Q: The target is an Hsp20/alpha crystallin family protein from Candidatus Lokiarchaeota archaeon, possibly a single domain of it: MTEIEPKKSDTDVQEVKEEPITKRIYSPEFTLCVKDDSSGYTGEIYLPGADRDSIRLKLNESYLLVSGETDRVRYMRSFGFDCPIDPETAKATYKEGLLGFTVDFKEPELHTVDVDIE

The starting design is a 94-residue minibinder: GVKTTIYFTELRGLELELTLKRYDDDDFTLYGRSVIKVKPKGSDEPIEVEQNLPFFEEYEDEDGESWVRVLIDEIEVENITYDPNSLLALKINR

Folding the sequences together gives this model.
């Protein structure tokens, strides 16, 4: 061993702390299907018992973040899309423990090049 | 560009090195290319665990300082499963 690597207090001003938790955190079950017309995704996120006002769903082109809570548990999950989506097309409803959403794929931007072969 | 920040902490007997990558200069976003280095207590070397796309949420505290909370849930290292079920708050310096 040529040098001992410093541990967690060495050079950074980057603070990290553990946030207090009063509820067990679960990753909700999640299904994702391509729409019948192949224009986007239909998704279902199972949040049984979640208070509707606690539910947060955030999307960008590449991923989804969902959270929510009941009196006893907290739900938190992320998911990365295989195909980029257009977040402005997202629509979501929550009913009887199920958060359903739809979102369309982002239009592809095609740039064709000829590749030189050596 | 990409800005990388590294955080060190200990959680439930694991020494963690968390890497936060930013791909947006105006918005802070953690993407799933982050790798967690995990060192079980008593081990000589950290093990890299791919923790793609952990749940995270940006927030501002009562003093106006910015943070990212990150869920550290199930981690599998050498067929051992750890489940801290913990939120870590990572301070963002802007």
């Amino acid at each position: 061993m040529t040098e001992i690597e410093p541990k967690k207090s060495d050079t950074d001003v980057q603070e990290v702390k553990e946030e207090p938790i009063t509820k067990r955190i679960y990753s909700p079950e999640f299904t994702l299907c391509v729409k019948d017309d192949s224009s986007g995704y239909t998704g279902e996120i199972y949040l049984p018992g979640a208070d509707r006002d606690s539910i947060r769903l955030k999307l960008n082109e590449s991923y989804l973040l969902v959270s929510g809570e009941t009196d006893r548990v907290r739900y938190m999950r992320s998911f990365g899309f295989d195909c980029p989506i257009d977040p402005e097309t997202a629509k979501a409803t929550y009913k009887e423990g199920l958060l359903g959403f739809t979102v369309d794929f982002k239009e592809p931007e095609l740039h064709t090049v000829d590749v030189d072969i050596e | 560009g990409v800005k990388t920040t590294i955080y060190f902490t200990e959680l439930r007997g694991l020494e963690l090195e968390l890497t936060l990558k930013r791909y947006d200069d105006d918005d802070f976003t953690l993407y799933g290319r982050s790798v967690i280095k995990v060192k079980p207590k008593g081990s000589d070397e950290p093990i890299e665990v791919e923790q793609n796309l952990p749940f995270f949420e940006e927030y501002e505290d009562e003093d106006g300082e910015s943070w990212v909370r990150v869920l550290i849930d199930e981690i599998e290292v050498e067929n051992i499963t750890y489940d801290p079920n913990s939120l870590l708050a990572l301070k963002i310096n802007r």

How does it sit on the target?

A: All structures and binding outcomes here are computed, and none has been measured. The binder's eighth strand runs alongside a target strand, with L87, A89 and K91 making backbone hydrogen bonds to the target's E19, K17 and E15. The side chain of L87 also reaches the target's I21, I25 and M76. Binder F55 and F56 cover a patch around the target's Y63 and L65, while binder R69 and D83 form salt bridges with the target's E19 and R24. This design is the first baseline.

Q: What does F to V at position 55, in the fourth strand, do?

A: It is predicted to be deleterious, and the baseline stays. The phenylalanine spreads across the target's L65, S67, M76 and R77, whereas the valine candidate has no reliable placement. Valine is probably too short to cover that surface.

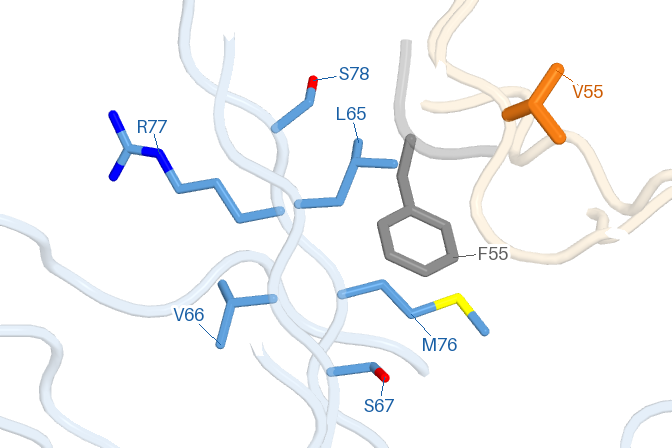
F to V at position 55, overlaid on the baseline pose near target L65, M76 and R77, with the old side chain gray, the new one orange and target residues blue. Each close-up shows one of several predicted models, with close polar atoms joined by dashes; the discussion ignores those that don't recur across predictions.

Q: And L to F at position 53 with N to M at position 85, both in loops?

A: This candidate is inferior by the score and is set aside. Binder L53 touches the target's Y63 and makes a backbone hydrogen bond to its S78; F53 does neither, though binder P54 picks up a bond to S78. M85 still meets the target's I25, but methionine cannot reproduce the asparagine's hydrogen bond to that residue's backbone. Either loss could matter.

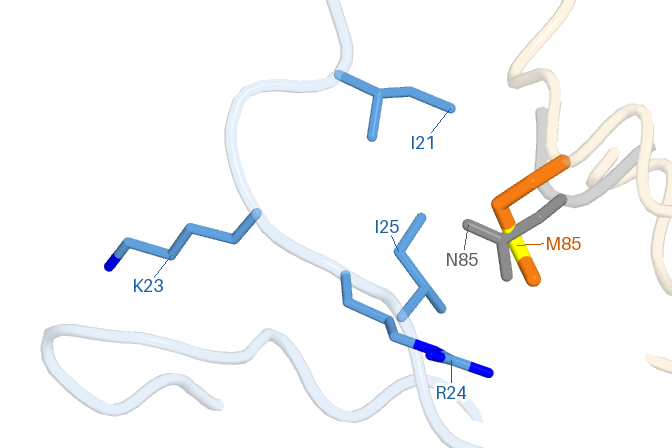
N to M at position 85, near target R24 and I25.

Q: What about F to Y at position 8, L to E at position 11 and E to G at position 15?

A: Together they are expected to reduce affinity sharply, so none is kept. In the baseline, these residues touch the target's K8, touch its E18 and form a salt bridge with its K7, respectively. The candidate's pose is uncertain. Placing an acid beside target E18 and removing the salt bridge are both plausible causes.

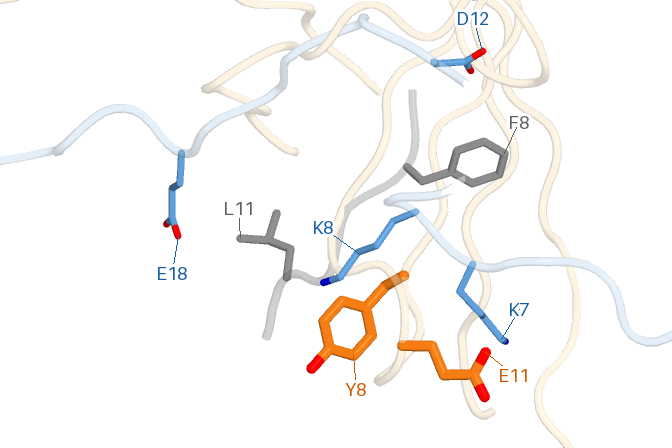
F to Y at position 8 and L to E at position 11, overlaid on the baseline pose near target K7, K8 and E18.

Q: How does V to I at position 38 fare, with W to Y at position 67 and A to P at position 89?

A: The candidate is predicted to bind far more weakly and is dropped. Binder V38 has no lasting target contact, W67 lies against the target's E15 and K17, and A89 pairs with the backbone of K17. No dependable pose emerges. Proline lacks the amide hydrogen used in strand pairing, making it a suspect, though the smaller ring at 67 may contribute.

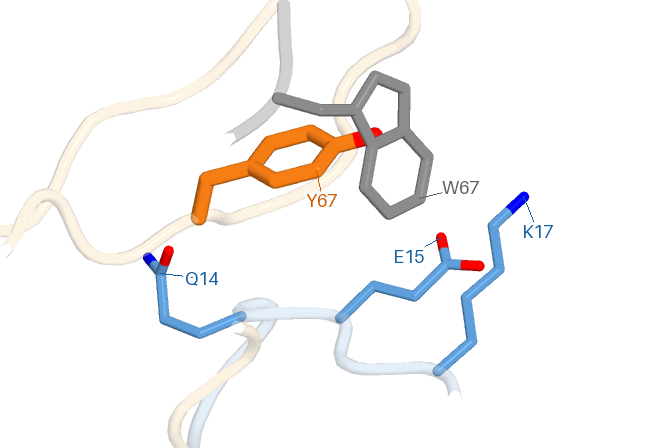
W to Y at position 67, overlaid on the baseline pose near target E15 and K17.

Q: Suppose P to T at position 54 is combined with L to H at position 87?

A: That is predicted to be strongly deleterious, leaving the baseline in place. Binder P54 only grazes the target's S78, but L87 nestles among its I21, I25 and M76. The candidate cannot be placed with confidence. A polar histidine may suit that hydrophobic pocket poorly, although the two mutations are not separated.

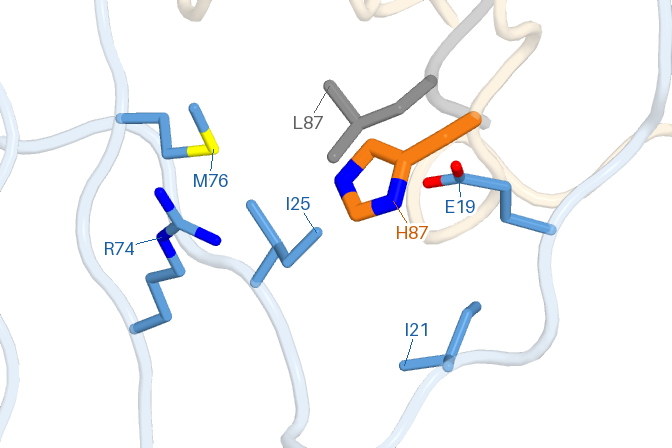
L to H at position 87, near target I21, I25 and M76.

Q: What happens with T to Q at position 9, in the first strand?

A: It is predicted to be neutral and is not adopted. The threonine touches the target's V16, and the glutamine finds no regular partner. Elsewhere, binder N93 gains a hydrogen bond to the backbone of target T11, while binder D83 loses its salt bridge to target R24. These changes may offset each other.

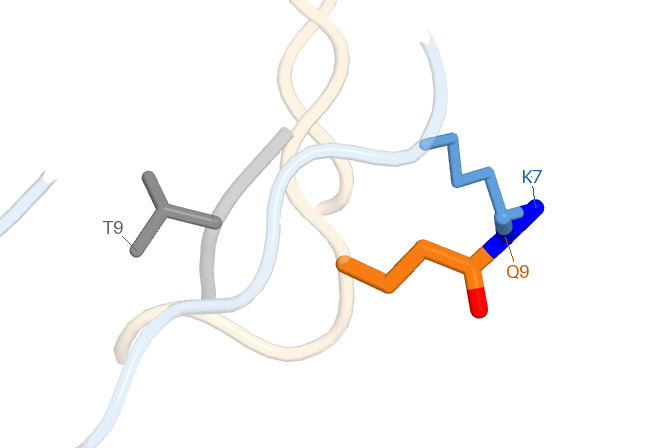
T to Q at position 9, with the old binder overlaid on the new pose near target K7.

Q: And L to E at position 88, in the eighth strand?

A: A large drop in affinity is expected, so leucine stays. It rests against the target's E18, and with glutamate the model finds no convincing pose. The mutation trades a hydrophobic side chain for a negative charge beside another acid, which probably destabilizes the strand pairing.

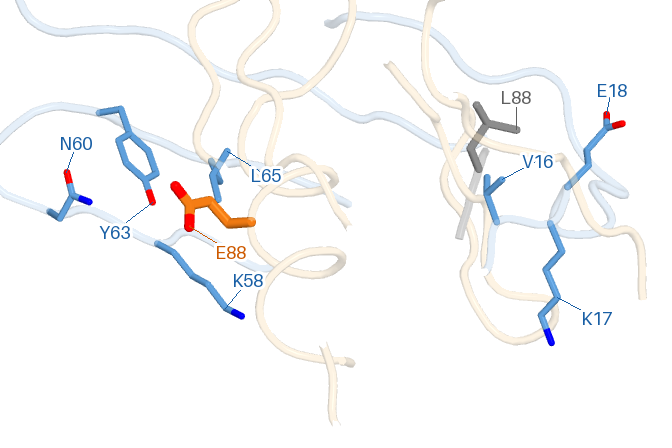
L to E at position 88, overlaid on the baseline pose near target V16, E18 and L65.

Q: How about D to S at position 83 with L to F at position 87?

A: This pair is far inferior by the score and is discarded. Serine cannot maintain the aspartate's salt bridge with target R24. Phenylalanine is hydrophobic, but may be too bulky for the leucine's place among target I21, I25 and M76. With the pose unresolved, neither mutation can be singled out.

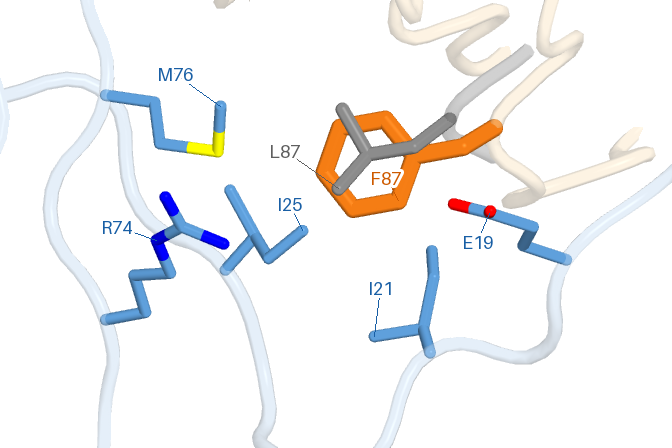
L to F at position 87, near target I21, I25 and M76.

Q: What comes of I to T at position 6 and T to E at position 19?

A: They are predicted to be beneficial, and this candidate becomes the baseline. Binder I6 only brushes the target's Q14, and neither new residue holds a consistent target contact, so local contacts do not explain the gain. The pose shifts, however. Binder P54 and F56 now make backbone hydrogen bonds to target S78 in place of L53, and binder E57 forms a salt bridge with target K58. The benefit may come through that rearrangement.

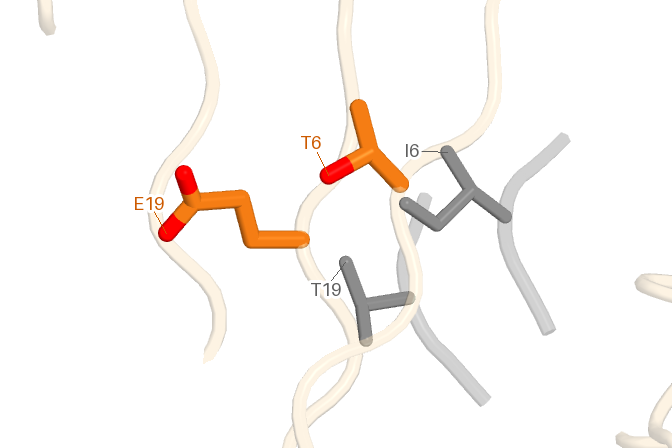
I to T at position 6 and T to E at position 19, with no target residue close enough to be drawn.

Q: What about V to I at position 2, P to D at position 54 and A to G at position 89?

A: Much weaker binding is predicted, and the baseline holds. Position 2 stays clear of the target. Binder G89 keeps its backbone bond to target K17 but gives up the alanine's packing against K17 and E19. D54 loses the proline's backbone pairing with target S78, and as the pose moves, the bonds from binder F56 to S78 and from E57 to target K58 also go. Losing that group of contacts may explain the drop.

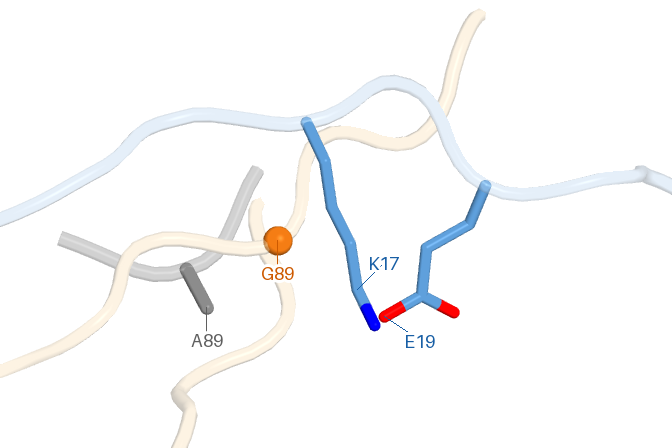
A to G at position 89, near target K17 and E19.

Q: And L to K at position 87 on its own?

A: It is expected to reduce affinity greatly and is not kept. The leucine's fit against target I21, I25 and M76 gives way to an uncertain pose. Lysine brings a charge into a hydrophobic pocket that is also near target R74, a likely mismatch.

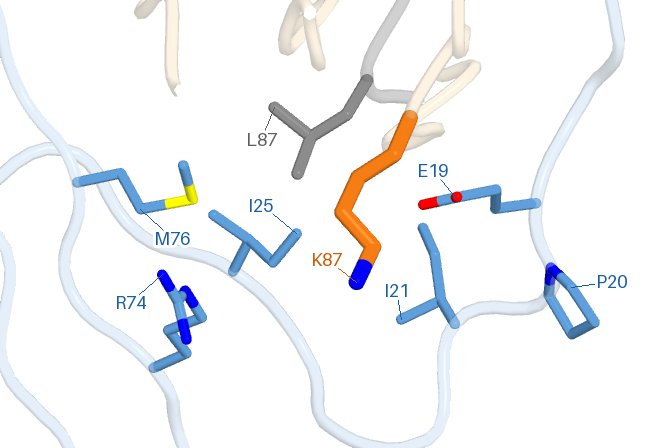
L to K at position 87, near target I21, I25, R74 and M76.

Q: How do L to K at position 30, P to D at position 54 and F to V at position 56 fare?

A: The score is about level, so the baseline is unchanged. The binder loses a light touch on target Y63 from position 30 and the ring's packing from position 56, while F55 regains target L65. Both D54 and V56 retain backbone bonds to target S78. Aspartate at 54 therefore need not break that pairing.

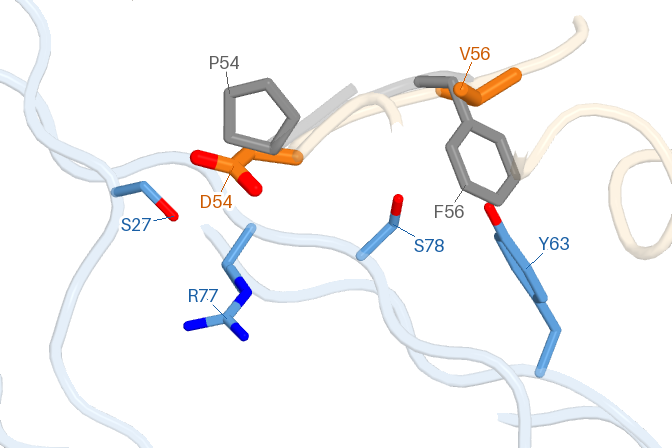
P to D at position 54 and F to V at position 56, near target S27, Y63 and S78.

Q: What follows from R to A at position 33, P to L at position 84 and A to G at position 89?

A: The candidate is predicted to bind more tightly and takes over as the baseline. Positions 33 and 84 make no persistent target contact before or after. Binder G89 again keeps the backbone bond to target K17 without the alanine's packing. Binder F55 gains target L65, while S86 loses a hydrogen bond to target E18. The contacts give no clear cause, and since G89 also appears in a much inferior candidate, it cannot simply take the credit.

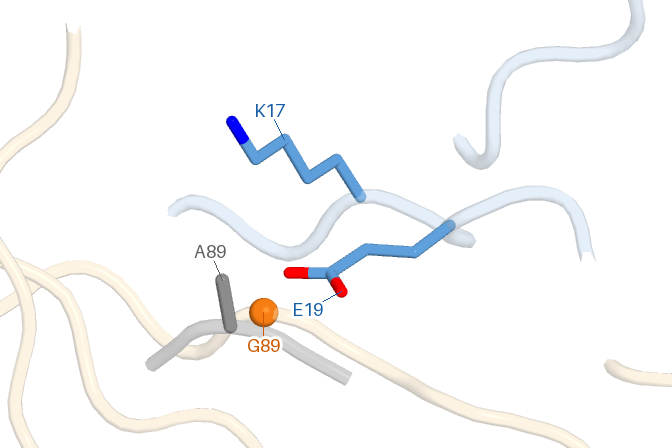
A to G at position 89, beside target K17 and E19.

Q: And F to Y at position 8, D to R at position 27 and D to G at position 83?

A: The combination is predicted to be deleterious and is left behind. Either ring at position 8 only skims the target's V16. Binder R27 brings a positive charge close to target K106, and G83 removes the salt bridge with target R24. These electrostatic changes seem the likelier causes.

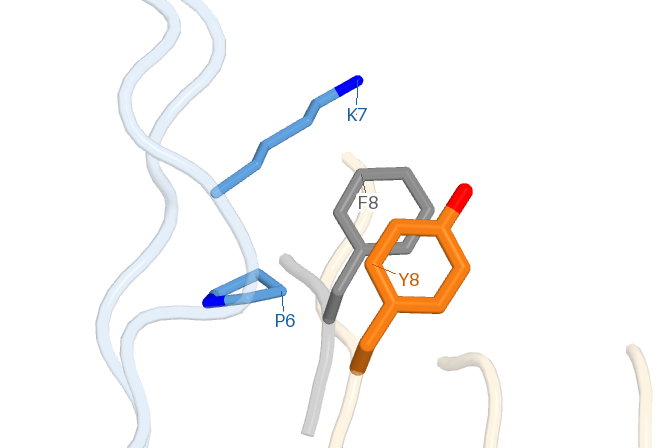
F to Y at position 8, near target P6 and K7.

Q: What does T to V at position 5 do alongside E to V at position 57?

A: Affinity is expected to change little, and neither mutation is carried forward. Binder V5 meets the target's Q14 more lightly than threonine does. V57 still touches target L65 but cannot form the salt bridge with target K58, which suggests that this bridge is dispensable here.

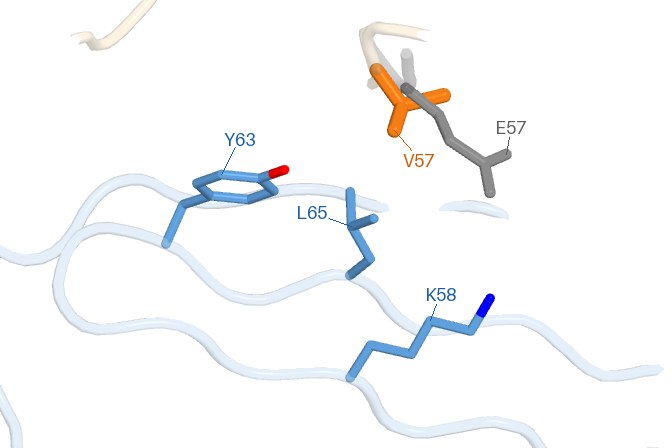
E to V at position 57, near target K58, Y63 and L65.

Q: What about L to N at position 87?

A: By the score it is far inferior, so the baseline stands. Asparagine is close to leucine in size, but its polar amide is a poor substitute against target I21, I25 and M76, and no trustworthy pose results. Size alone does not seem to satisfy this pocket.

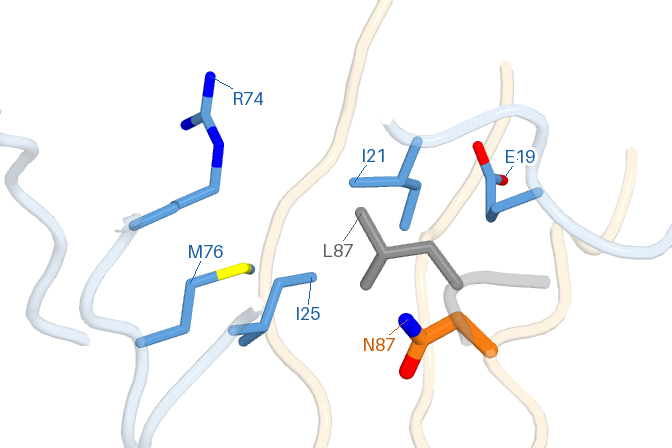
L to N at position 87, near target I21, I25 and M76.

Q: And F to V at position 56 by itself?

A: It is expected to enhance affinity, and the candidate becomes the baseline. Valine gives up the ring's packing against target Y63 and S78 but preserves the backbone hydrogen bond to S78. Farther away, binder K91 and N93 gain contact with target V13. Valine favors strand conformations and may help the binder settle. The earlier neutral candidate carrying it has other mutations and a different baseline, so the benefit may depend on context.

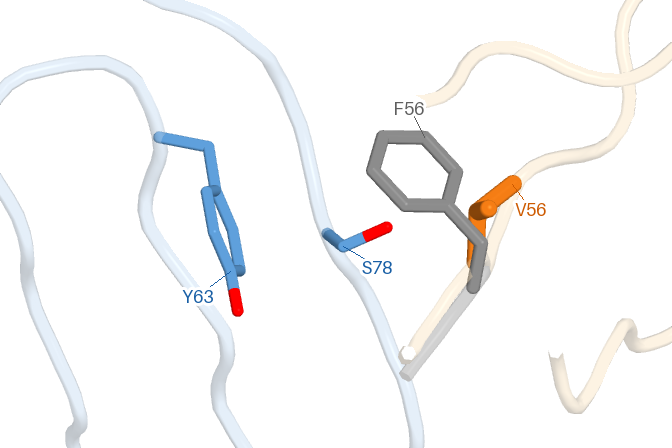
F to V at position 56, near target Y63 and S78.

Q: How does L to A at position 30 fare with F to Y at position 55 and L to T at position 87?

A: Weaker binding is predicted, and the mutations are not retained. Binder A30 loses target Y63, while Y55 preserves the phenylalanine's contacts. T87 keeps the backbone pairing with target E19, adds a hydrogen bond to it and still meets target M76, but no longer reaches I21 or I25. The polar bond apparently does not make up for the hydrophobic contacts lost at positions 30 and 87.

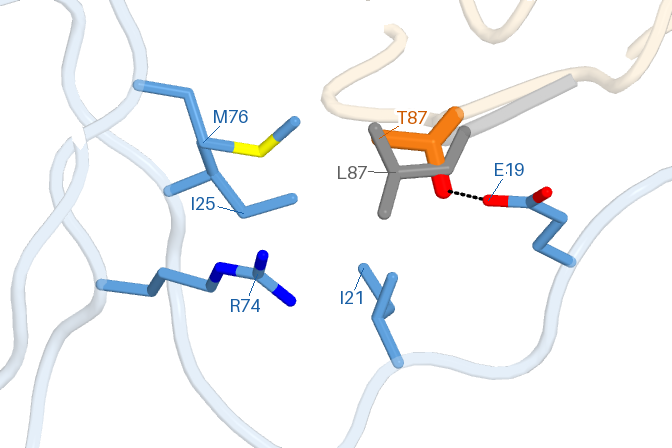
L to T at position 87, near target E19, I21, I25 and M76.

Q: What about P to Q at position 54, R to N at position 69 and D to E at position 83?

A: They are predicted to be highly deleterious, and the baseline remains. Binder P54 touches target S27 and pairs with S78, while R69 and D83 form salt bridges with target E19 and R24. The candidate has no reliable pose. Glutamate preserves the charge at 83, whereas asparagine removes it at 69, a plausible but unisolated cause.

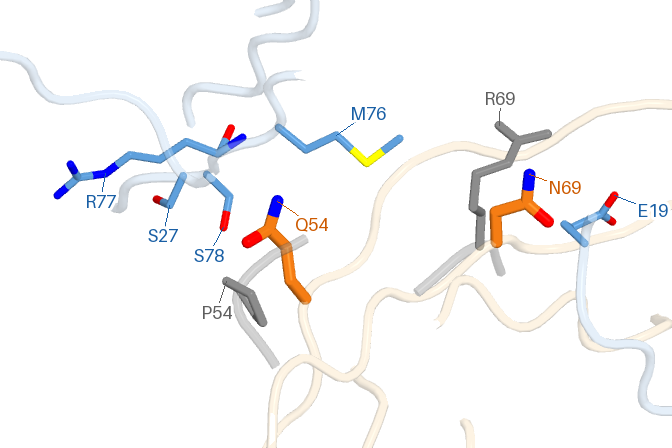
P to Q at position 54 and R to N at position 69, near target E19, S27 and S78.

Q: Which design comes out best overall?

A: It is the baseline carrying I to T at position 6, T to E at position 19, R to A at position 33, F to V at position 56, P to L at position 84 and A to G at position 89. It is far superior to the start by the score, and its interface is modelled with confidence: GVKTTTYFTELRGLELELELKRYDDDDFTLYGASVIKVKPKGSDEPIEVEQNLPFVEEYEDEDGESWVRVLIDEIEVENITYDLNSLLGLKINR

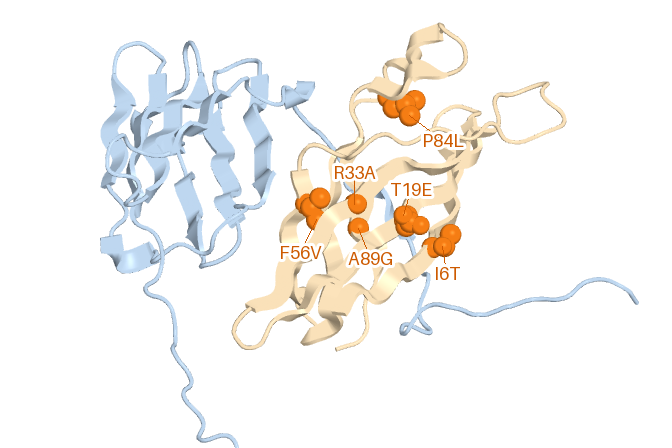
The final complex, with the target pale blue, the binder pale orange and the side chains that differ from the start as orange spheres.

Q: What does this target want from a binder?

A: The predictions favor backbone pairing in two places: binder positions 87, 89 and 91 along the target's E15 to E19, and positions 54 and 56 at its S78. They favor leucine at 87 for the pocket of target I21, I25 and M76, since every candidate replacing it is inferior. They also favor leucine over an acid at 88, and an aromatic ring at 55 against target L65, M76 and R77. At 56, valine is preferred in the final setting, and glycine is accommodated at 89.

With less certainty, because these positions change only alongside others, they favor a positive side chain at 69 for target E19 and aspartate at 83 for target R24. They argue against polar or charged side chains at 87 and shrinking 55 to valine, and, more tentatively, against proline in the eighth strand or a positive charge beside target K106.